Designing a nanobody against the ribosomal protein uS19m

The target is uS19m, a fungal protein of the small subunit of the mitochondrial ribosome.

Target sequence: MQPAARLLSRSVWKGPNIVPLPIREAMTKGTPIRTNARAATILPQFVGLKFQIHNGKEYVPIEISEDMVGHKLGEFAPTRKRFSYTQTKNK

The site includes a short strand, N17 to P20, and the residues following it up to R24. It also takes in the stretches A39 to F46 and E66 to K72. The binder is a nanobody, whose variable loops CDR1, CDR2 and CDR3 extend from a conserved framework.

Starting sequence: QVQLQESGGGLVQAGGSLRLSCAASGNIFSDAWMGWYRQAPGKERELVAGIDDKGKIVYADSVKGRFTISRDNAKNTVYLQMNSLKPEDTAVYYCAVIRYDEDNPDLILEYWGQGTQVTVSS

Folding the sequences together gives this model.
């Protein structure tokens, strides 16, 4: 029995992905939720709430609508991709 | 502790049907969002269908009219009936169960399955 092989087979724990968001305050006070949690799933109770979602450089403001439910927050705050540096592509 | 087990994937000819199942272990069902997501090679994971605890359903536009999501609360199981399959539906399909923490509702718990392959040949 090779000890190195057993060490490499250690089980990966299967806890949930935990996403802290101040949903209760946003619902009661209408305050925007500033977050970096781009992978968080948009739940139905988020509809009407305001988010400011970090895209790597800045927080992008967005108000959640019904057609966004089930999608990830980050889909609505696109990462600013570096354009091809030809300067002619989008100028 | 919640564990998700997807089943029902496989190889099918275009125009065929498959039924995916996702059984959740644990006692999490009464207020959960349940959904099916898929990821094709070279693409980001995308929503396919979701259902909330009140039975409200959403579908991606690309599957409307072809796929049907349902849930069986007694069995802690969510289903995806996939009809009129197209090669573009080829992907790994993931089950997700998402709920608020019972003690702190500002904590959102996302449980993801390991995925089941669906391949639709032309």
């Amino acid at each position: 029995m090779q000890p190195a092989a057993r060490l490499l087979s250690r089980s990966v724990w299967k806890g949930p992905n935990i996403v802290p968001l101040p949903i209760r305050e946003a619902m009661t006070k209408g305050t925007p939720i500033r977050t970096n949690a781009r992978a968080a799933t948009i739940l139905p109770q988020f509809v009407g709430l305001k988010f400011q979602i970090h895209n790597g450089k800045e927080y992008v403001p967005i108000e959640i609508s019904e057609d966004m439910v089930g999608h990830k927050l980050g889909e609505f705050a696109p990462t600013r991709k570096r354009f091809s540096y030809t300067q002619t592509k989008n100028k | 502790q919640v564990q998700l087990q997807e089943s029902g994937g496989g190889l099918v000819q275009a125009g065929g049907s498959l039924r995916l199942s996702c059984a959740a272990s644990g006692n999490i069902f009464s207020d959960a969002w349940m959904g099916w997501y898929r990821q094709a090679p070279g693409k980001e994971r995308e929503l396919v269908a979701g259902i909330d605890d009140k039975g409200k359903i959403v579908y991606a536009d690309s599957v409307k009219g072809r796929f049907t999501i349902s849930r069986d609360n007694a069995k802690n199981t969510v289903y995806l009936q996939m009809n009129s399959l197209k090669p573009e539906d080829t992907a790994v399909y993931y089950c997700a169960v998402i709920r608020y923490d019972e003690d702190n509702p500002d904590l959102i718990l996302e449980y993801w399955g390991q995925g089941t392959q669906v391949t639709v040949s032309s």

Residues are numbered sequentially along each chain, not by an antibody scheme. All structures and outcomes are computed, and none has been tested by experiment. Each trial makes substitutions in the best binder so far, called the parent sequence.

The first trial is D52L, in CDR2, where the aspartate rests against target P44. If this substitution is made, the binder is predicted to bind far worse, and the parent sequence stands. The variant has no reliable bound arrangement, so the contacts cannot explain the loss. Leucine might seem a natural partner for proline, but the small, polar aspartate may help to shape its own loop.

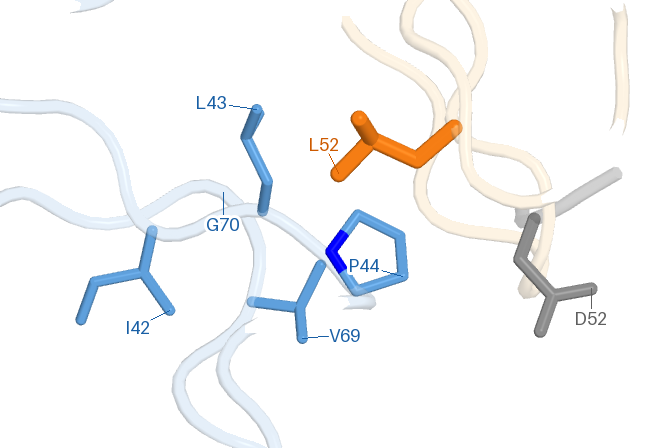
D52L near target L43, P44 and V69, with the old side chain in gray, the new one in orange and target residues in blue. Dashes in these pictures mark polar contacts in a single prediction; some don't hold up in repeat predictions, and the text doesn't count them.

Trial 2 is W33F/V58Y/I108L. In CDR1, W33 covers target L43, P44, V69 and G70, while V58 in CDR2 only grazes target V69. In CDR3, I108 makes a backbone hydrogen bond with target V19 and lies against L21, L43 and F46. This binder is predicted to bind more strongly and becomes the parent sequence. F33 covers the same patch with a smaller ring, Y58 reaches V69 properly, and L108 keeps the backbone bond while packing against V19 and L43. Binder Y100 also gains a hydrogen bond to the target L21 backbone. A better hydrophobic fit is plausible, but no single substitution can take the credit.

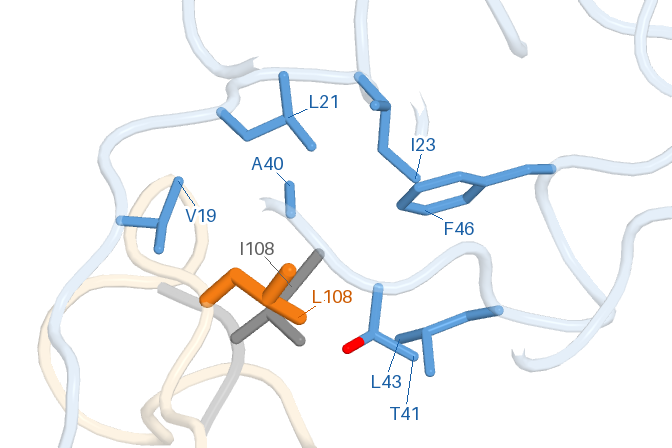
I108L among target V19, L21, L43 and F46.

Trial 3 is K56H/Y100V/D106Y. K56 in CDR2 forms a salt bridge with target E66. In CDR3, Y100 contacts target L21, I23, L43 and F46, and D106 pairs with the L21 backbone, touches P22 and forms a salt bridge with R24. The likely result is much worse binding, so the variant is dropped. H56 has no lasting contact, V100 merely brushes target Q45, and Y106 keeps the backbone bond but cannot pair charges with R24. Lost charge pairing and an underfilled hydrophobic patch could both contribute.

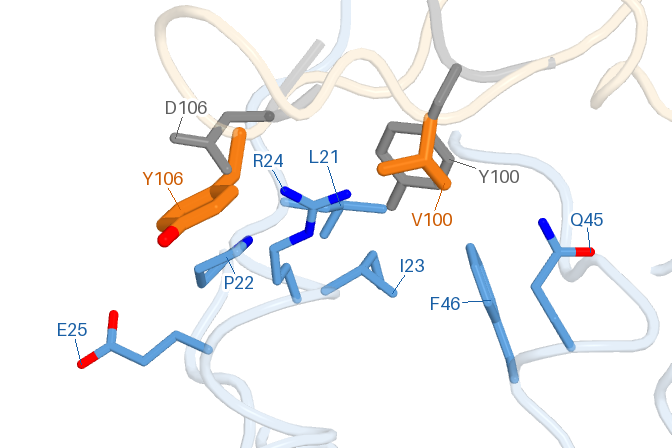
D106Y and Y100V near target L21, P22, I23, R24 and F46.

Trial 4 is E110V. This CDR3 glutamate pairs with the backbone of target N17 and hydrogen bonds to both the side chain and backbone of T41. With valine here, predicted binding is far weaker, and E110 stays. V110 touches only target I18. A short, branched, nonpolar side chain probably cannot reproduce the fit of glutamate in this polar part of the site.

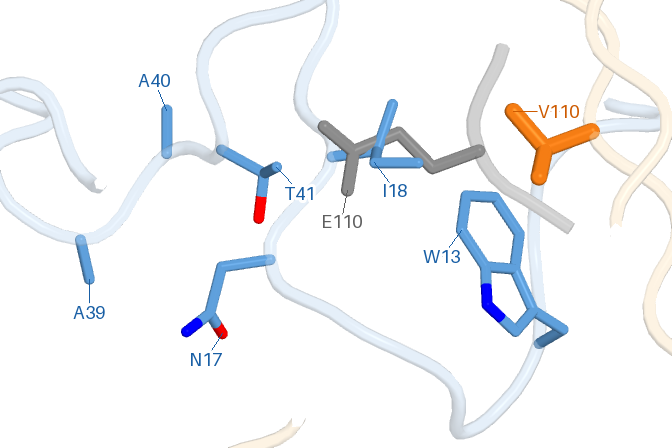
E110V beside target N17, I18 and T41.

Trial 5 is P105D/D106L/L108Y, all in CDR3. P105 leans on target R24, D106 engages L21, P22 and R24, and L108 contacts V19 and L43. The variant is expected to bind much more weakly and is set aside. The binder shifts, and its loop slips by about one residue: D105 takes over the target L21 backbone bond and the R24 salt bridge, while binder L107 pairs with target V19. L106 and Y108 both land on target I18. The slip probably puts side chains on surfaces that suit them less well.

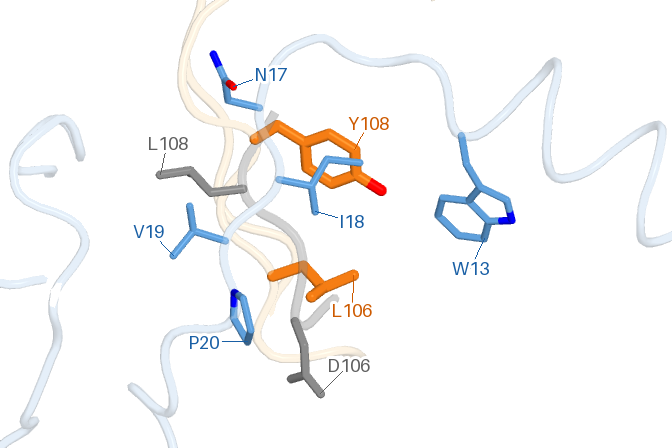
L108Y and D106L near target I18, V19 and P20, with the parent overlaid on the variant's pose.

Trial 6 is Y100L. The tyrosine lies against target I23, L43 and F46 and hydrogen bonds to the L21 backbone. Better binding is predicted, and the variant becomes the parent sequence. L100 gives up that hydrogen bond but keeps the hydrophobic contacts. Binder D106 now packs against target L21 and hydrogen bonds to the backbone of I23 and R24. Leucine may fill the patch with less crowding than a ring, letting the nearby loop settle.

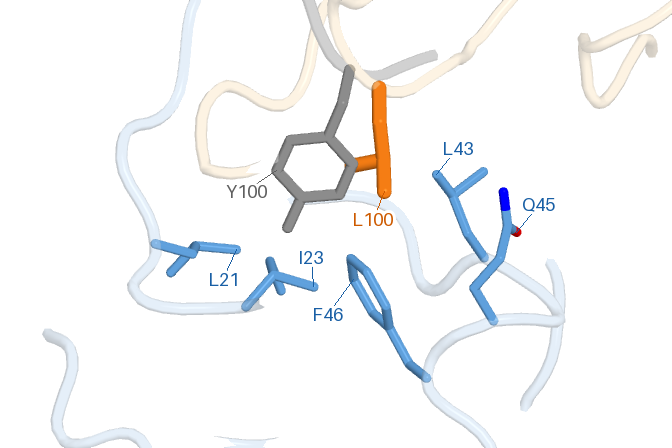
Y100L among target L21, I23, L43 and F46.

Trial 7 is P105A, which replaces the proline resting on target R24. If it is made, the binder should bind about equally well by prediction, so the parent sequence is retained. A105 still touches R24, and binder D106 now packs there too. The rigid proline ring seems dispensable.

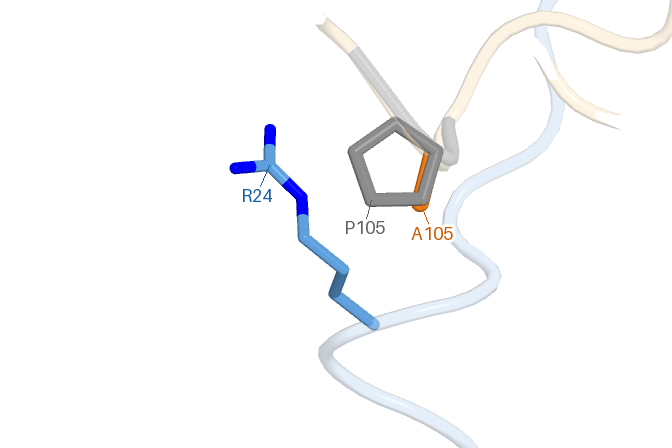
P105A next to target R24.

Trial 8 is K56L/L107F/E110G. K56 pairs with target E66, L107 in CDR3 lies over I18 and P20, and E110 bonds to N17 and T41. This binder is predicted to bind far more weakly and is not carried forward. No dependable complex emerges. Removing polar anchors at separate parts of the site is a plausible cause, and the effect of F107 cannot be distinguished.

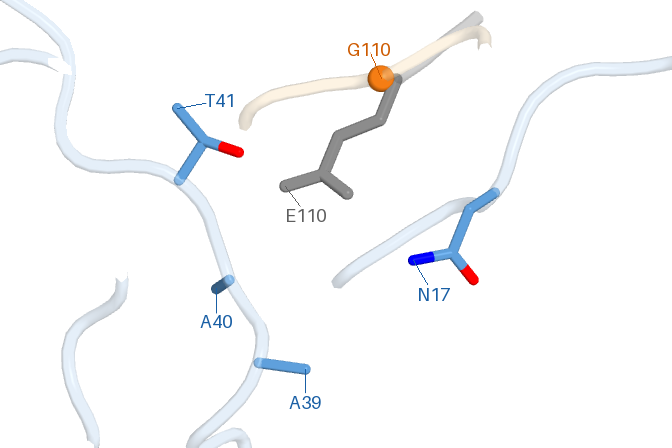
E110G near target N17 and T41, with the variant overlaid on the parent's pose.

Trial 9 is F33L. The phenylalanine spans target L43, P44, V69 and G70. The prediction is essentially no change in binding, and F33 stays. L33 reaches only V69, but binder Y58 now touches target P44, and the backbone of binder D31 bonds to target Q45. These neighbors may compensate for the smaller side chain.

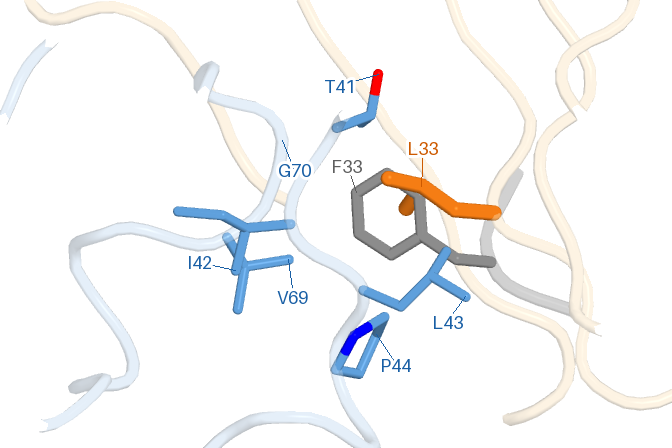
F33L near target L43, P44, V69 and G70.

Trial 10 is P105G/L108T/E110Y. P105 touches target R24, L108 lies against V19, A40 and L43, and E110 bonds to N17 and T41. Together these substitutions are predicted to weaken binding greatly, and none is kept. G105 only skims the target. T108 and Y110 keep their backbone pairing, but T108 loses the hydrophobic packing, and Y110 lies on target N17 and V19 without bonding to T41. Backbone pairing alone appears insufficient.

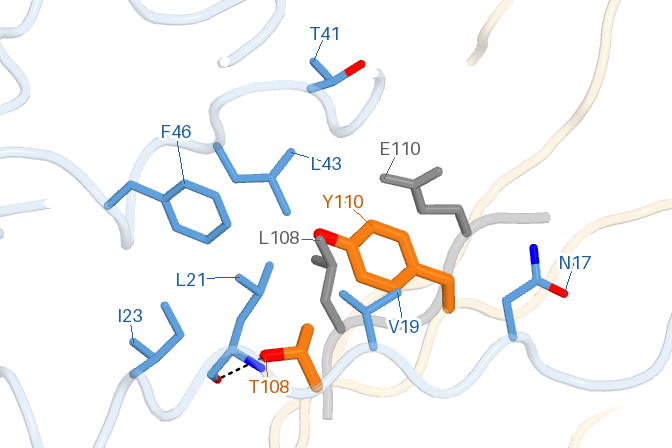
E110Y and L108T near target N17, V19, T41 and L43.

Trial 11 is F33L/Y58N/I98V. F33 covers the patch around target P44, Y58 rests on V69, and I98 in CDR3 contacts T41 and L43. The modelled binding is about as strong as before, so the parent sequence remains. L33 touches L43 and V69, V98 keeps the isoleucine's partners, and N58 hydrogen bonds to the backbone of target E66 and V69. Those bonds may offset reduced packing and the loss of framework contacts with target K72.

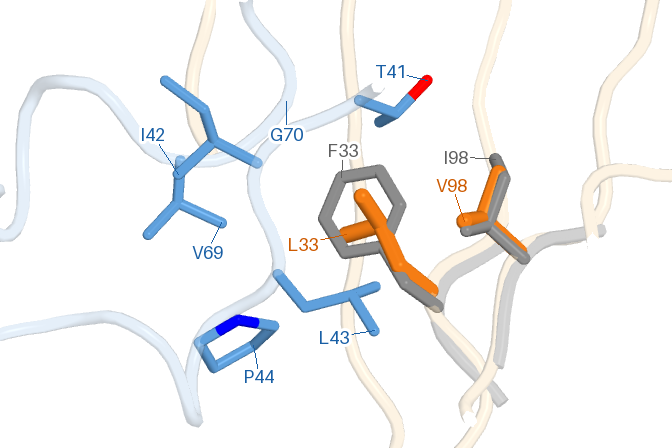
F33L and I98V near target T41, L43, P44 and V69.

Trial 12 is K56R/R99D/P105T. K56 pairs with target E66, R99 in CDR3 grazes L43, and P105 touches R24. Much worse binding is likely, and the variant is discarded. The binder moves, with R56 leaving E66 for target G70 and H71, D99 forming a salt bridge with target R10, and T105 losing R24. Binder F33, Y37 and E44 also lose contacts. The new salt bridge apparently cannot repay the disruption, though which substitution causes the move is unclear.

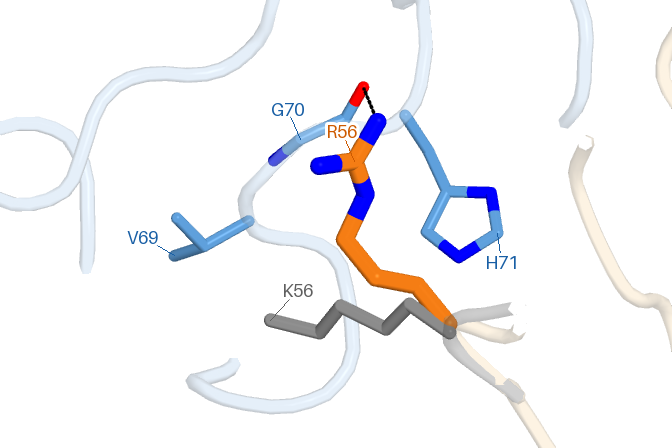
K56R near target V69, G70 and H71, with the parent overlaid on the variant's pose.

Trial 13 is L100F, at the leucine nestled against target I23, L43 and F46. With phenylalanine, the binder is predicted to bind far worse, so L100 stays. F100 has the same partners, but binder D106 loses its packing on target L21, L108 loses A40, and framework R45 loses K72. The ring may displace its neighbors without offering the hydrogen bond that tyrosine made.

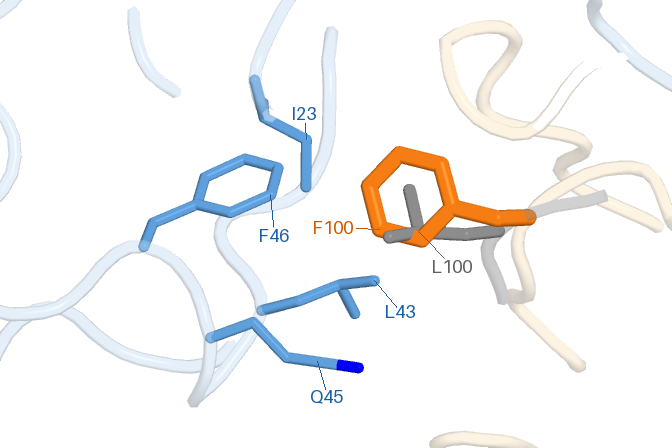
L100F among target I23, L43 and F46.

Trial 14 is I98L/D106E/Y111L, all in CDR3. I98 contacts target T41 and L43, D106 grips the stretch from L21 to R24, and Y111 rests on P16. This binder is expected to bind far more weakly and is dropped. L98 loses L43, while L111 keeps P16 and adds target W13. E106 retains the L21 backbone pairing but no longer bonds to I23 and R24. Its extra methylene may misplace the carboxylate, although the other substitutions could also be responsible.

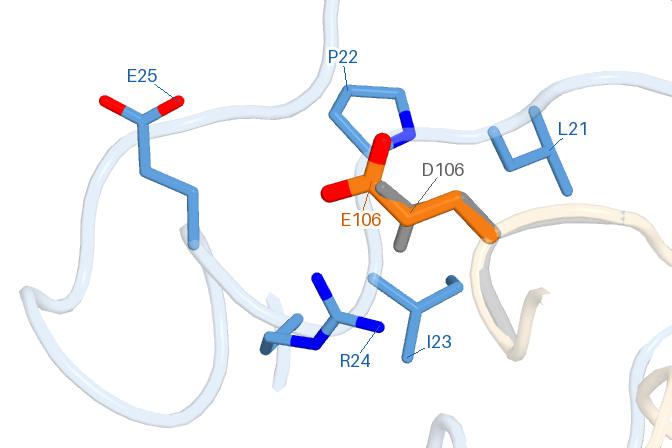
D106E beside target L21, P22, I23 and R24.

Trial 15 is R99G, which removes a side chain at a position that scarcely meets target L43. No real change in binding is predicted, and the parent sequence is kept. G99 makes the same marginal contact, suggesting that the arginine contributes little to the interface.

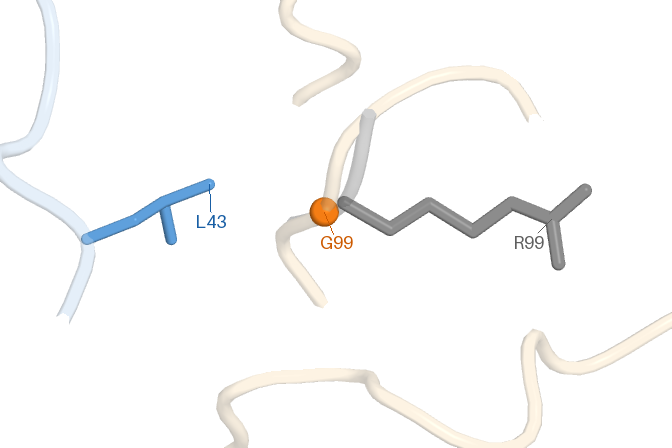
R99G near target L43.

Trial 16 is E110Y alone, replacing the glutamate that bonds to target N17 and T41. If it is made, binding is predicted to be far worse, and E110 remains. Y110 keeps the N17 backbone pairing, packs against N17, V19 and T41, and hydrogen bonds to A39 and T41. These contacts do not explain the loss. Glutamate's charge or slender shape may matter, as does its side-chain bond to N17 perhaps.

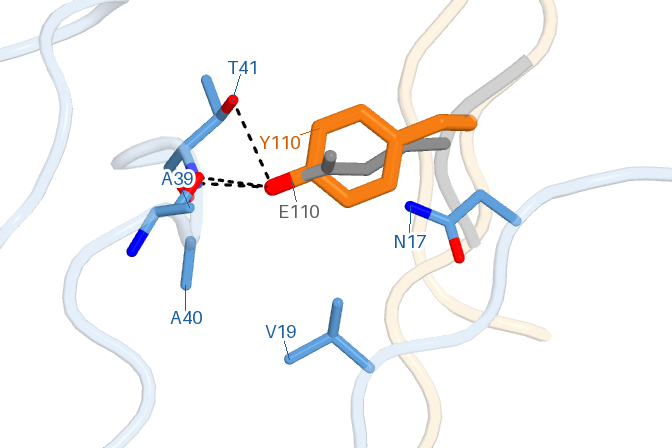
E110Y among target N17, V19, A39 and T41.

Trial 17 is L108W. The leucine pairs with the target V19 backbone and lies against V19, A40 and L43. The predicted outcome is much weaker binding, so L108 stays. W108 keeps the backbone bond and reaches target L21, T41, F46 and L73, but loses L43. Binder F33 also loses L43, and R45 loses target K72. The large ring probably gains its contacts at the expense of the fit elsewhere.

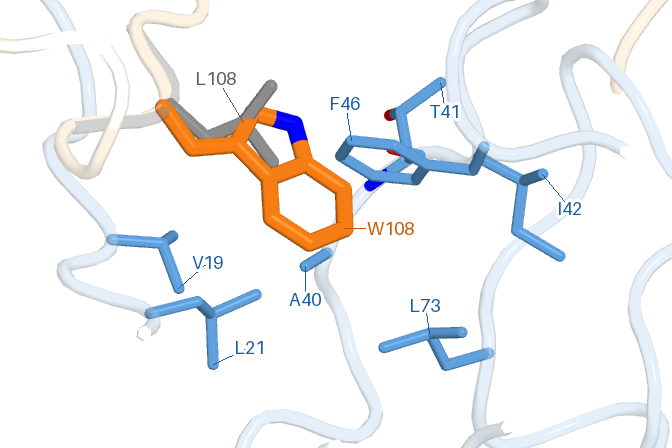
L108W among target V19, L21, A40, T41, F46 and L73.

The best design is therefore the parent sequence from trial 6, carrying W33F/V58Y/Y100L/I108L. It is predicted to bind far better than the starting nanobody, and its interface is modelled with confidence.

Final sequence: QVQLQESGGGLVQAGGSLRLSCAASGNIFSDAFMGWYRQAPGKERELVAGIDDKGKIYYADSVKGRFTISRDNAKNTVYLQMNSLKPEDTAVYYCAVIRLDEDNPDLLLEYWGQGTQVTVSS

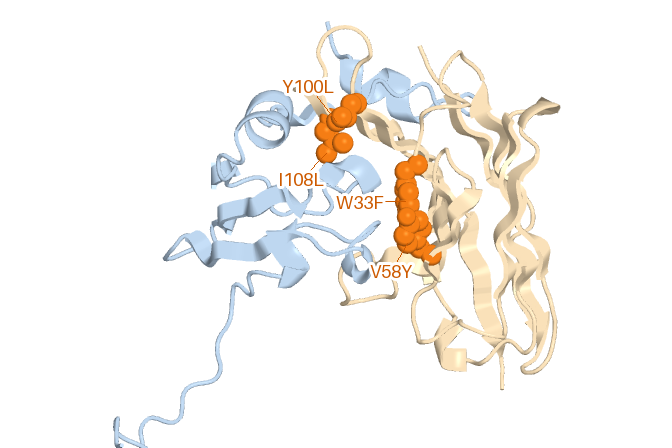
The final complex, with the target in pale blue, the binder in pale orange and the substituted side chains as orange spheres.

The predictions favor a CDR3 that runs along the target strand, with binder positions 106, 108 and 110 pairing with the backbones of target L21, V19 and N17. They favor leucine at binder positions 100 and 108, against the hydrophobic surface around target L43, and glutamate at 110, bonding to target N17 and T41. Aspartate is preferred to leucine at binder position 52. Binder D106, near the target I23 and R24 backbone, and K56, opposite target E66, also appear worth keeping, although they were changed only in combinations.

The models are more tolerant elsewhere in the binder: position 33 accepts phenylalanine or leucine, 105 accepts alanine, and 99 needs no side chain. They disfavor aromatic rings at 100 and 110, tryptophan at 108, hydrophobic replacements for the polar anchors, and combinations that shift the binder out of register.